Antibody Fv mutations against an Aquimarina response regulator receiver domain

Target, a response regulator receiver domain-containing protein from Aquimarina (possibly one domain of it): MAPQLRNNLKFLLIDDSKATNFFNKVMIEKVATPKDLKIAVNGLDALNILNLPYIPDLIFLDINMPVMDGWEFLKEFQKLDTRFKNVSIMIMLGVELPLEKKVLIHTIPNVKGCTGKMLTRDIIQNVIARLNDSTLTGLDNTTSGC

Starting antibody Fv: VH: QVQLLESGAELARPGASVKLSCKASGYTFKYYWMQWVRQRPGQGLEWIGAILPATGQTRYSQKFKGKATLTADTSSSTASMQLSSLASEDSAVYYCARIDGDMDYWGQGTSVTVSS VL: DIQMTQSPSSLSASLGGKVTITCKANQDLDKFLAWYQHKPGKGPRLLIYYADSLKSGISSRFSGSGSGRDYSFSISNLEPEDAATYYCLQEKSTFLTFGGGTKLEIK

Co-folded model of the target and the binder:
């Protein structure tokens, strides 16, 4: 078992879908044994959680949400305190982003890539491995899968 | 740049109420907790409570439940605190503040004087 | 409720010296503790956040340390302008708590 899969990471799931949150929570718990896992149902709920405070290692972010969508959330996230500078964000997508949005996320260092909305075992394992491998991510903030 | 501009000094009689205001600029007012803090003469800083303007959620110190009522108006980016049933012990300088790690901003303070 | 015990309540020290102030919480703060300077007629000024992080623009003569329930704050090479009251503040909860304060006088 690789050390990067040890049960010491803190997660934040941000998605307005109850079914998606339930599936993804169960999968993360099985694969990663998180130190903590919190769920937000929109971007504003997520900001409230972060400002409790709660400083996650990894955020999974859906874009289309009521009240505050994922783009509005990313804009406000960049304005947060420096304690959040090392937080990694994975964007959960159902479809490929338009070029304008692909360019935008390259300006956001915390965004490490994109994935599907349903977090499979392989997705979770690969994301965690990438967070622990500074050599592979030291060149730039690639937005693979977007 | 962030600015918190508080309302002017207040003079009140015992038993009255006053409403203090704090107008925010330079950040997205509705998304961040606004704190209220007081300092009585010769005393330490006391946290009163906080409000999240987007939702209206409030938190109060037990000491200030029933004394302070926090509201916020997102259209004017203004947080307000009403102090009720004023007593001489309520004479103090009252601050509004945003306290989020190194995102730390304070109003200039509002003096409230309660005299018989 | 998180309670904070700050020590000492007052302190007198000489120019160029060093002082240390402590705060103890009744529960683990996970380093969510800040240190403030407060002078009469002015608003509180953040010096240290997250237990040991120096606020931008604040002199490195100020430092913080600690974890869990026990936190320390130090001022080295004391200057006349350091005469003030110093407070710790816990930010672990959305119900904030200040320490009782330490009044520092410079001889």
């Amino acid at each position: 078992m690789a050390p990067q899969l040890r049960n010491n990471l803190k997660f934040l799931l941000i998605d307005d879908s109850k079914a998606t949150n339930f599936f993804n929570k169960v999968m993360i718990e099985k694969v990663a044994t998180p130190k903590d896992l919190k769920i937000a149902v929109n971007g504003l709920d997520a900001l409230n959680i972060l400002n409790l405070p709660y400083i996650p290692d990894l955020i999974f972010l859906d874009i289309n949400m009521p009240v505050m969508d994922g783009w509005e959330f990313l804009k406000e996230f960049q304005k947060l305190d420096t304690r959040f500078k090392n937080v990694s964000i994975m964007i959960m997508l159902g479809v490929e982003l338009p070029l304008e949005k692909k360019v935008l996320i390259h300006t956001i260092p915390n965004v490490k890539g994109c994935t599907g909305k349903m977090l499979t075992r392989d997705i979770i394992q690969n994301v965690i491995a990438r967070l622990n491998d500074s050599t592979l991510t030291g060149l730039d903030n690639t937005t693979s899968g977007c | 740049q962030v600015q918190l501009l508080e309302s002017g000094a207040e003079l009140a009689r015992p038993g009255a109420s006053v409403k203090l205001s704090c107008k925010a600029s330079g950040y997205t007012f509705k998304y961040y907790w606004m704190q209220w803090v007081r300092q009585r003469p010769g005393q330490g800083l006391e946290w009163i409570g906080a409000i999240l303007p987007a939702t209206g959620q409030t938190r109060y110190s037990q000491k200030f439940k029933g004394k302070a009522t926090l509201t916020a108006d997102t259209s004017s980016s203004t947080a307000s605190m009403q102090l009720s049933s004023l007593a001489s012990e309520d004479s103090a300088v009252y601050y509004c503040a945003r306290i989020d790690g190194d995102m730390d901003y304070w109003g200039q303070g509002t003096s409230v004087t309660v005299s018989s | 409720d998180i309670q904070m015990t700050q020590s000492p309540s007052s302190l007198s020290a000489s120019l160029g010296g060093k002082v240390t102030i402590t705060c103890k919480a009744n529960q683990d703060l996970d380093k969510f503790l800040a240190w403030y300077q407060h002078k009469p007629g002015k608003g509180p000024r953040l010096l240290i956040y997250y237990a040991d992080s120096l606020k931008s623009g604040i002199s490195s003569r100020f430092s913080g340390s600690g974890s869990g329930r026990d936190y320390s704050f130090s001022i080295s090479n004391l200057e006349p302008e350091d005469a003030a009251t110093y407070y710790c503040l816990q930010e672990k909860s959305t119900f904030l708590t200040f320490g009782g304060g330490t009044k520092l006088e410079i001889k």

Binder residues are marked VH or VL and numbered sequentially along each chain, without an antibody numbering scheme. All structures and binding effects described here were computed, and none was measured.

The site spanned helices and loops of the target. In the starting model, CDR-H1 lay against target L44, L47, M68, E76 and L80, while CDR-H2 touched L44 and N48. CDR-H3 met target D81 and T82, and the VL domain covered target L52, P53, I55, T82 and R83. Each candidate added one mutation to the working design, meaning the best design up to that point, and was compared with it.

1. VH D102N made the modelled interaction much weaker. In CDR-H3, the aspartate had hydrogen-bonded to target T82 and, through a backbone bond, to target D81, despite the nearby negative charge of D81. Asparagine offered a similar shape without that repulsion, yet the complex could no longer be placed reliably. The carboxylate may have been worth more as a hydrogen-bond acceptor than it cost in repulsion. The starting design remained the working design.

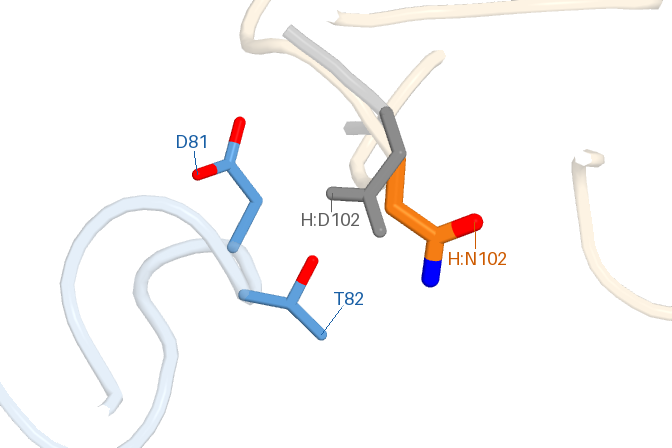
VH D102N beside target D81 and T82, with the old side chain in gray, the new one in orange and target residues in blue. Throughout, dashed lines are the polar contacts of just the one model drawn; the discussion ignores those that don't recur across predictions.

2. VH D100S strengthened the modelled interaction. This CDR-H3 aspartate had only grazed target N51, D81 and R83, whereas serine formed a hydrogen bond to D81. The likely benefit was that a small hydroxyl could donate a bond to the target carboxylate, which another carboxylate would tend to repel. The mutation was carried into the working design.

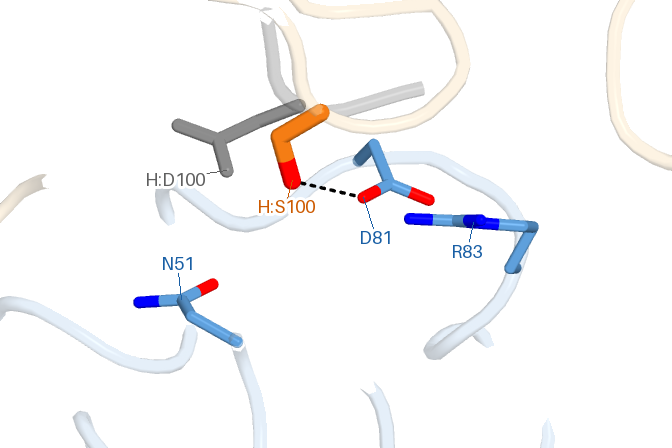
VH D100S with target N51, D81 and R83.

3. With VL F32M, the modelled interaction became weaker. The CDR-L1 phenylalanine had rested against target P53, I55 and R83. Methionine kept the hydrophobic contacts with P53 and I55 but lost R83. A flat ring can lie along an arginine side chain, and the flexible methionine was probably a poor substitute in that role. Phenylalanine stayed.

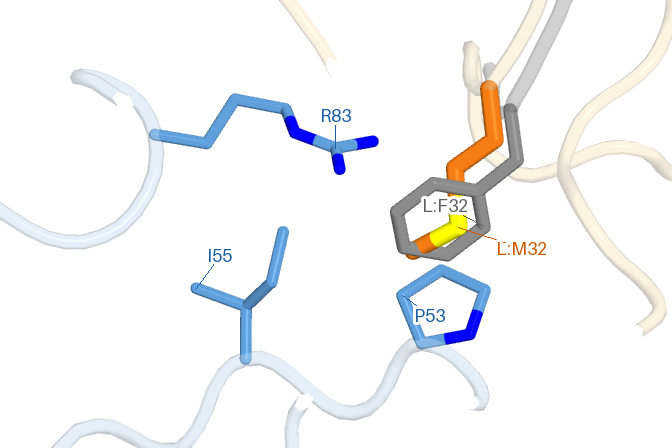
VL F32M with target P53, I55 and R83.

4. VL Y50W led to a far weaker modelled interaction. In the working design, this CDR-L2 tyrosine touched both target I55 and R83, but tryptophan reached only R83. The larger ring system may have been unable to settle between the two, although that lost contact hardly explained so large a drop. The mutation was discarded.

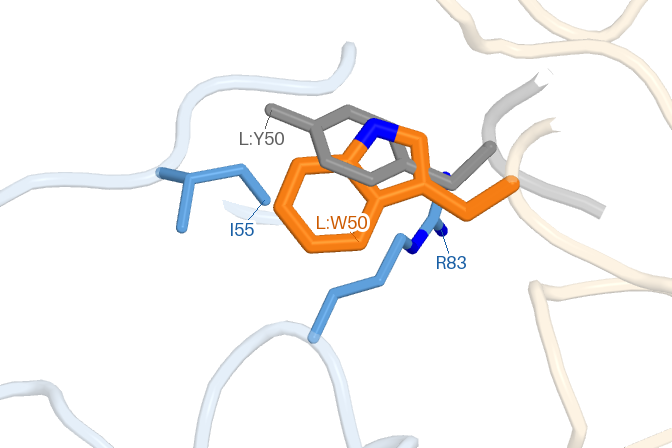
VL Y50W with target I55 and R83.

5. VH S100I sharply weakened the modelled interaction. Isoleucine removed the hydroxyl that had bonded to target D81 and put a branched, nonpolar group in a polar spot. The model gave no dependable binding arrangement, so there were no new contacts to interpret. Both the missing bond and the added bulk could have contributed, and serine was retained.

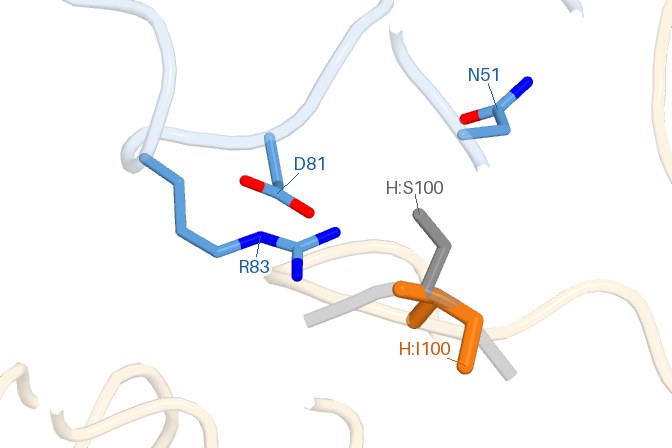
VH S100I with target N51, D81 and R83.

6. After VH M103K, the modelled interaction was stronger. Lysine at this CDR-H3 position lay against target L80 and D81, as methionine had, and VH S100 gained a hydrogen bond to target R83. Lysine has a similarly long, unbranched side chain, and its positive charge plausibly suited the acidic surroundings of D81, though no salt bridge was seen. The working design now carried VH D100S+M103K.

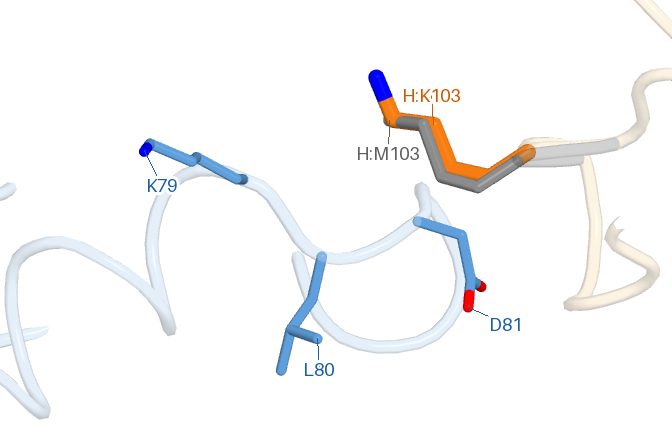
VH M103K with target K79, L80 and D81.

7. VL F32Y left the modelled interaction much weaker. Like methionine before it, tyrosine held on to target P53 and I55 but lost R83. An aromatic ring alone was therefore not enough, and the added hydroxyl may have pushed the ring out of position. The contacts did not show why tyrosine cost more than methionine. The working design kept phenylalanine.

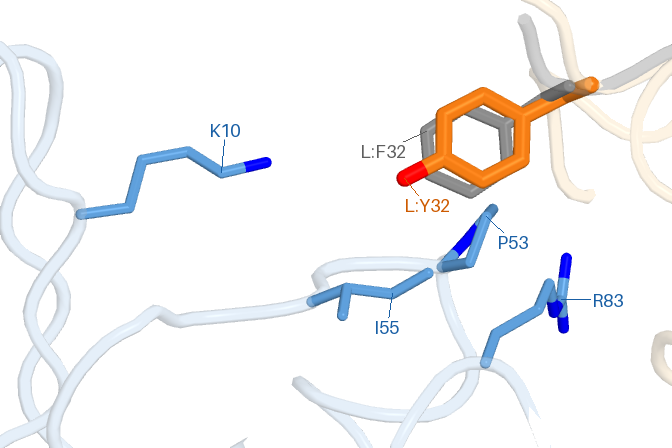
VL F32Y with target K10, P53, I55 and R83.

8. VH Y31N weakened the modelled interaction greatly. The CDR-H1 tyrosine had spread across target L44, L47, M68 and E76, with a hydrogen bond to E72 and a backbone bond to N51. Asparagine touched only L47. Farther away, VH S100 lost its bond to target R83, while VH D102 gained contact with target D81. The short amide was probably unable to cover the hydrophobic patch or reach its acidic rim, and it was not kept.

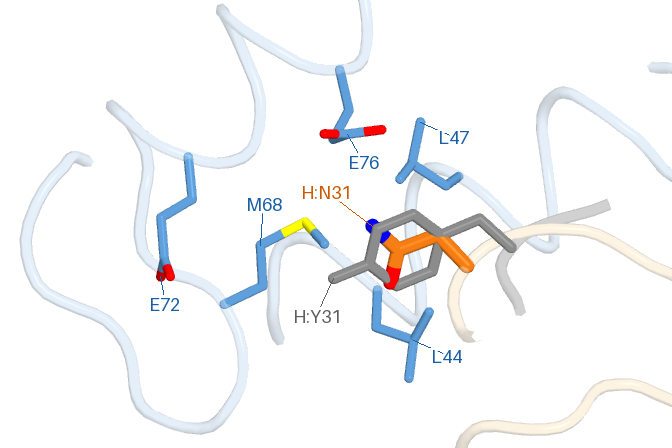
VH Y31N with target L44, L47, M68, E72 and E76.

9. For VH T28E, the modelled interaction was essentially unchanged. The CDR-H1 threonine had touched target E76 and hydrogen-bonded to it. Glutamate kept the contact, but lost the bond and brought a negative charge near E76. That this cost so little suggested that the bond was a minor one, or that the flexible side chain could ease the repulsion. With no clear gain, threonine stayed.

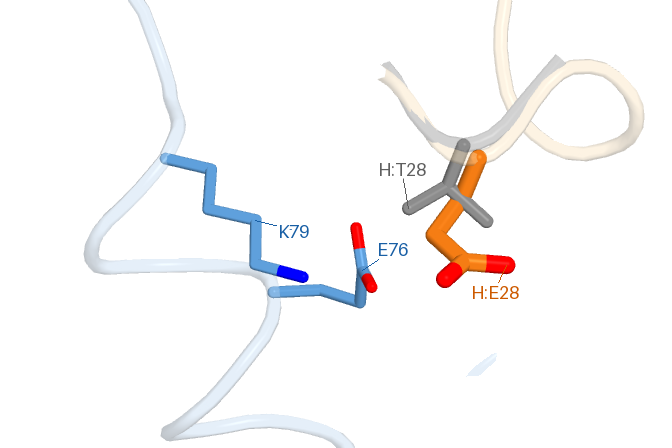
VH T28E with target E76 and K79.

10. VH D102K made the modelled interaction far weaker. The aspartate had been lying against target T82 and bonding to both its side chain and its backbone. A positive charge might have been expected to suit neighboring target D81, but, as with asparagine, no trustworthy complex emerged. Both results suggested that the short carboxylate's fit to T82 mattered more than relieving repulsion from D81. Aspartate was retained.

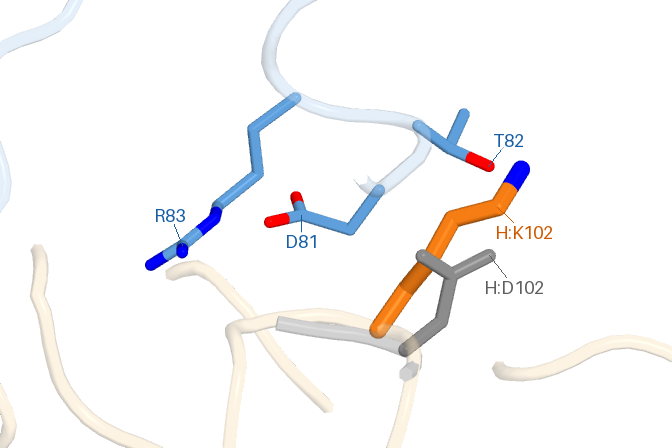
VH D102K with target D81, T82 and R83, with the variant superimposed on the working design's pose.

11. VH K103Y produced a large drop in the strength of the modelled interaction. Tyrosine kept the contacts with target L80 and D81 and added a hydrogen bond to the backbone of target K79. VH Y32 also gained a bond to the backbone of target E76. However, the positive charge was gone, and VH S100 lost its bond to D81. The bulky ring may have disturbed CDR-H3 by more than the new bonds repaid, so lysine stayed.

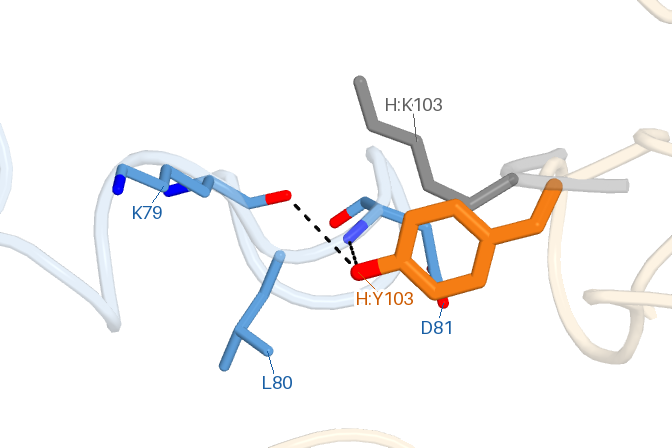
VH K103Y with target K79, L80 and D81.

12. With VH S100K, the modelled interaction weakened. Serine's bonds to target D81 and R83 gave way to a bond to the backbone of target L50 and contact with N51, and the new positive charge sat near R83. VH W33 gained contact with target N51, but VL E91 lost its salt bridge to R83 and VL T94 lost contact with target L52. The long side chain seemed to gain local contacts at the expense of the VL side, and it was rejected.

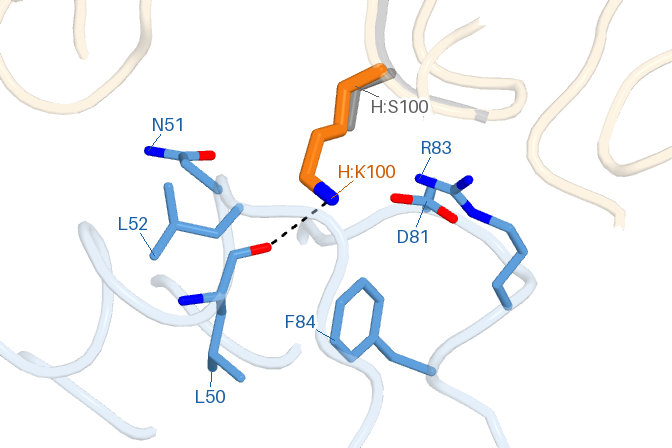
VH S100K with target L50, N51, L52, D81, R83 and F84.

13. VH Y32N made no appreciable difference to the modelled interaction. This CDR-H1 tyrosine had touched target N51 and L80 and hydrogen-bonded to E76, while asparagine merely brushed N51. The contacts did not explain why so much could be given up, but the ring was evidently more dispensable than that of VH Y31. The working design was left as it was.

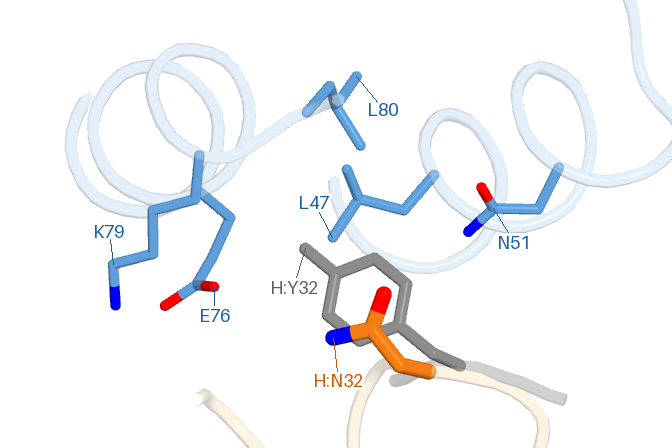
VH Y32N with target L47, N51, E76, K79 and L80.

14. VL T94Q left the modelled interaction about as strong as before. Threonine and glutamine at this CDR-L3 position both leaned against target L52, and the longer amide found no new partner. This modest contact appeared to accept either neutral polar side chain. The mutation was not carried forward.

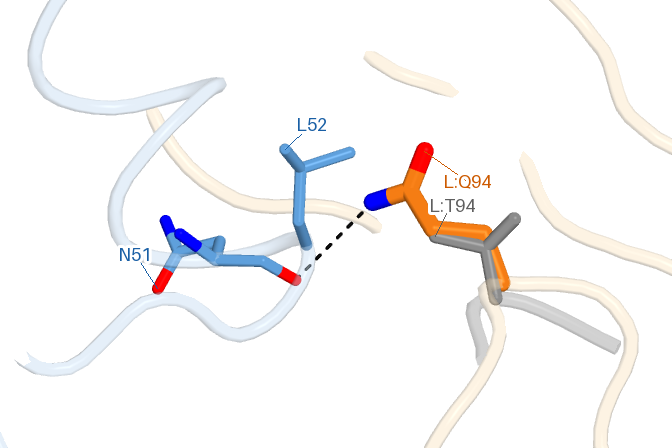
VL T94Q with target N51 and L52.

15. VH G101D resulted in a much weaker modelled interaction. The CDR-H3 glycine had only skimmed target D81 and R83. With aspartate, the antibody adopted a different pose, in which the new residue bonded to target T120 and to the backbone of R121 and D122. These contacts belonged to another site and did not add to the original interface. The original pose may have needed glycine's small size or backbone freedom, or may not have tolerated another acid near D81. Glycine stayed.

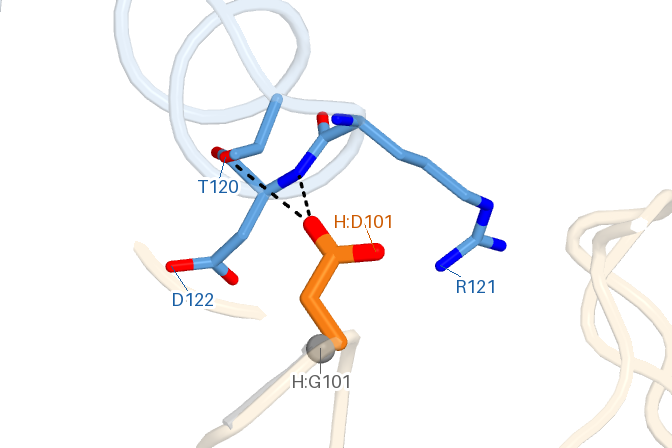
VH G101D with target T120, R121 and D122, with the earlier binder superimposed on the candidate's pose.

16. After VH Y32D, the modelled interaction was far weaker. Aspartate made no lasting contact with the target, and the losses spread: VH S100 no longer bonded to target R83, VH K103 left target L80, and the framework residue VL Y49 left R83. Since similarly sized asparagine had been tolerated, the missing ring was an unlikely sole cause. A negative charge near target E76 was the more plausible problem, and tyrosine was retained.

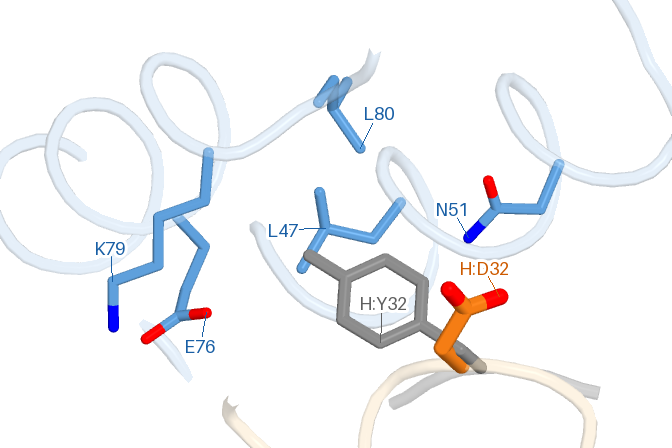
VH Y32D with target L47, N51, E76, K79 and L80.

17. VH S100F weakened the modelled interaction. The ring touched target L50, N51, D81 and F84 but could not reproduce serine's bonds to D81 and R83. VH Y31 gained packing against target E72, and VH D102 against D81. Meanwhile, VH Y32 lost target L80 and, as with lysine at this position, the VL E91 salt bridge to R83 disappeared. Extra bulk again seemed to disrupt the polar network, so serine stayed.

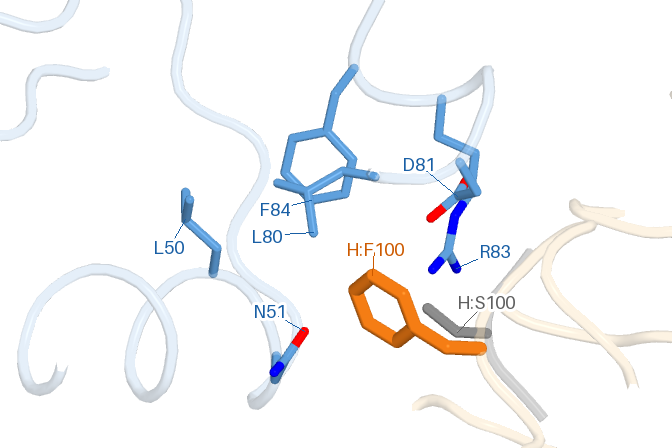
VH S100F with target L50, N51, L80, D81, R83 and F84.

The best design overall was VH D100S+M103K, with VL unchanged. Its modelled interaction was much stronger than that of the starting design, and its interface was predicted with confidence.

Final design: VH: QVQLLESGAELARPGASVKLSCKASGYTFKYYWMQWVRQRPGQGLEWIGAILPATGQTRYSQKFKGKATLTADTSSSTASMQLSSLASEDSAVYYCARISGDKDYWGQGTSVTVSS VL: DIQMTQSPSSLSASLGGKVTITCKANQDLDKFLAWYQHKPGKGPRLLIYYADSLKSGISSRFSGSGSGRDYSFSISNLEPEDAATYYCLQEKSTFLTFGGGTKLEIK

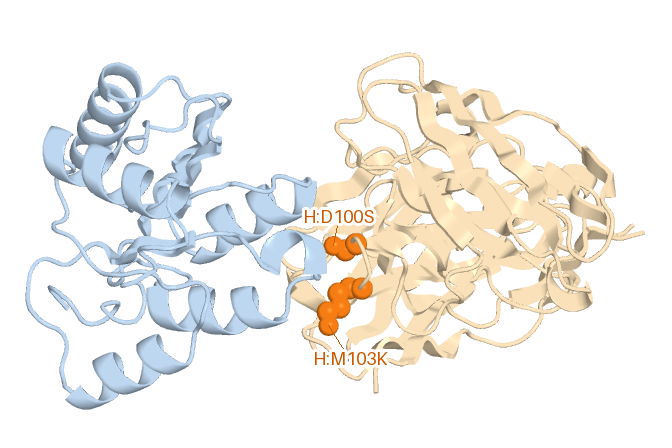
The final complex, with the target in pale blue, the binder in pale orange and the side chains that differ from the start as orange spheres.

Against this target, the predictions favored a CDR-H3 closely matched to D81, T82 and R83. That meant a small hydroxyl at VH 100 to bond with D81 and R83, glycine at VH 101, aspartate at VH 102 to bond with T82, and a slender, positive lysine at VH 103 along L80 and D81. On one side, they favored tyrosine at VH 31 over the target's L44, L47 and M68 patch. On the other, they favored VL F32 and VL Y50 against target I55 and R83, with VL E91 forming a salt bridge to R83. VH 28, VH 32 and VL 94 each accepted a substitution, but without benefit.

The predictions argued against larger side chains at VH 100, a tyrosine ring at VH 103, an acid at VH 32 or VH 101, and replacing VH D102 merely because it sat near another acid. Even close aromatic substitutes fared poorly at VL 32 and VL 50. New contacts were favored when the surrounding interface survived, especially the network around target D81 and R83.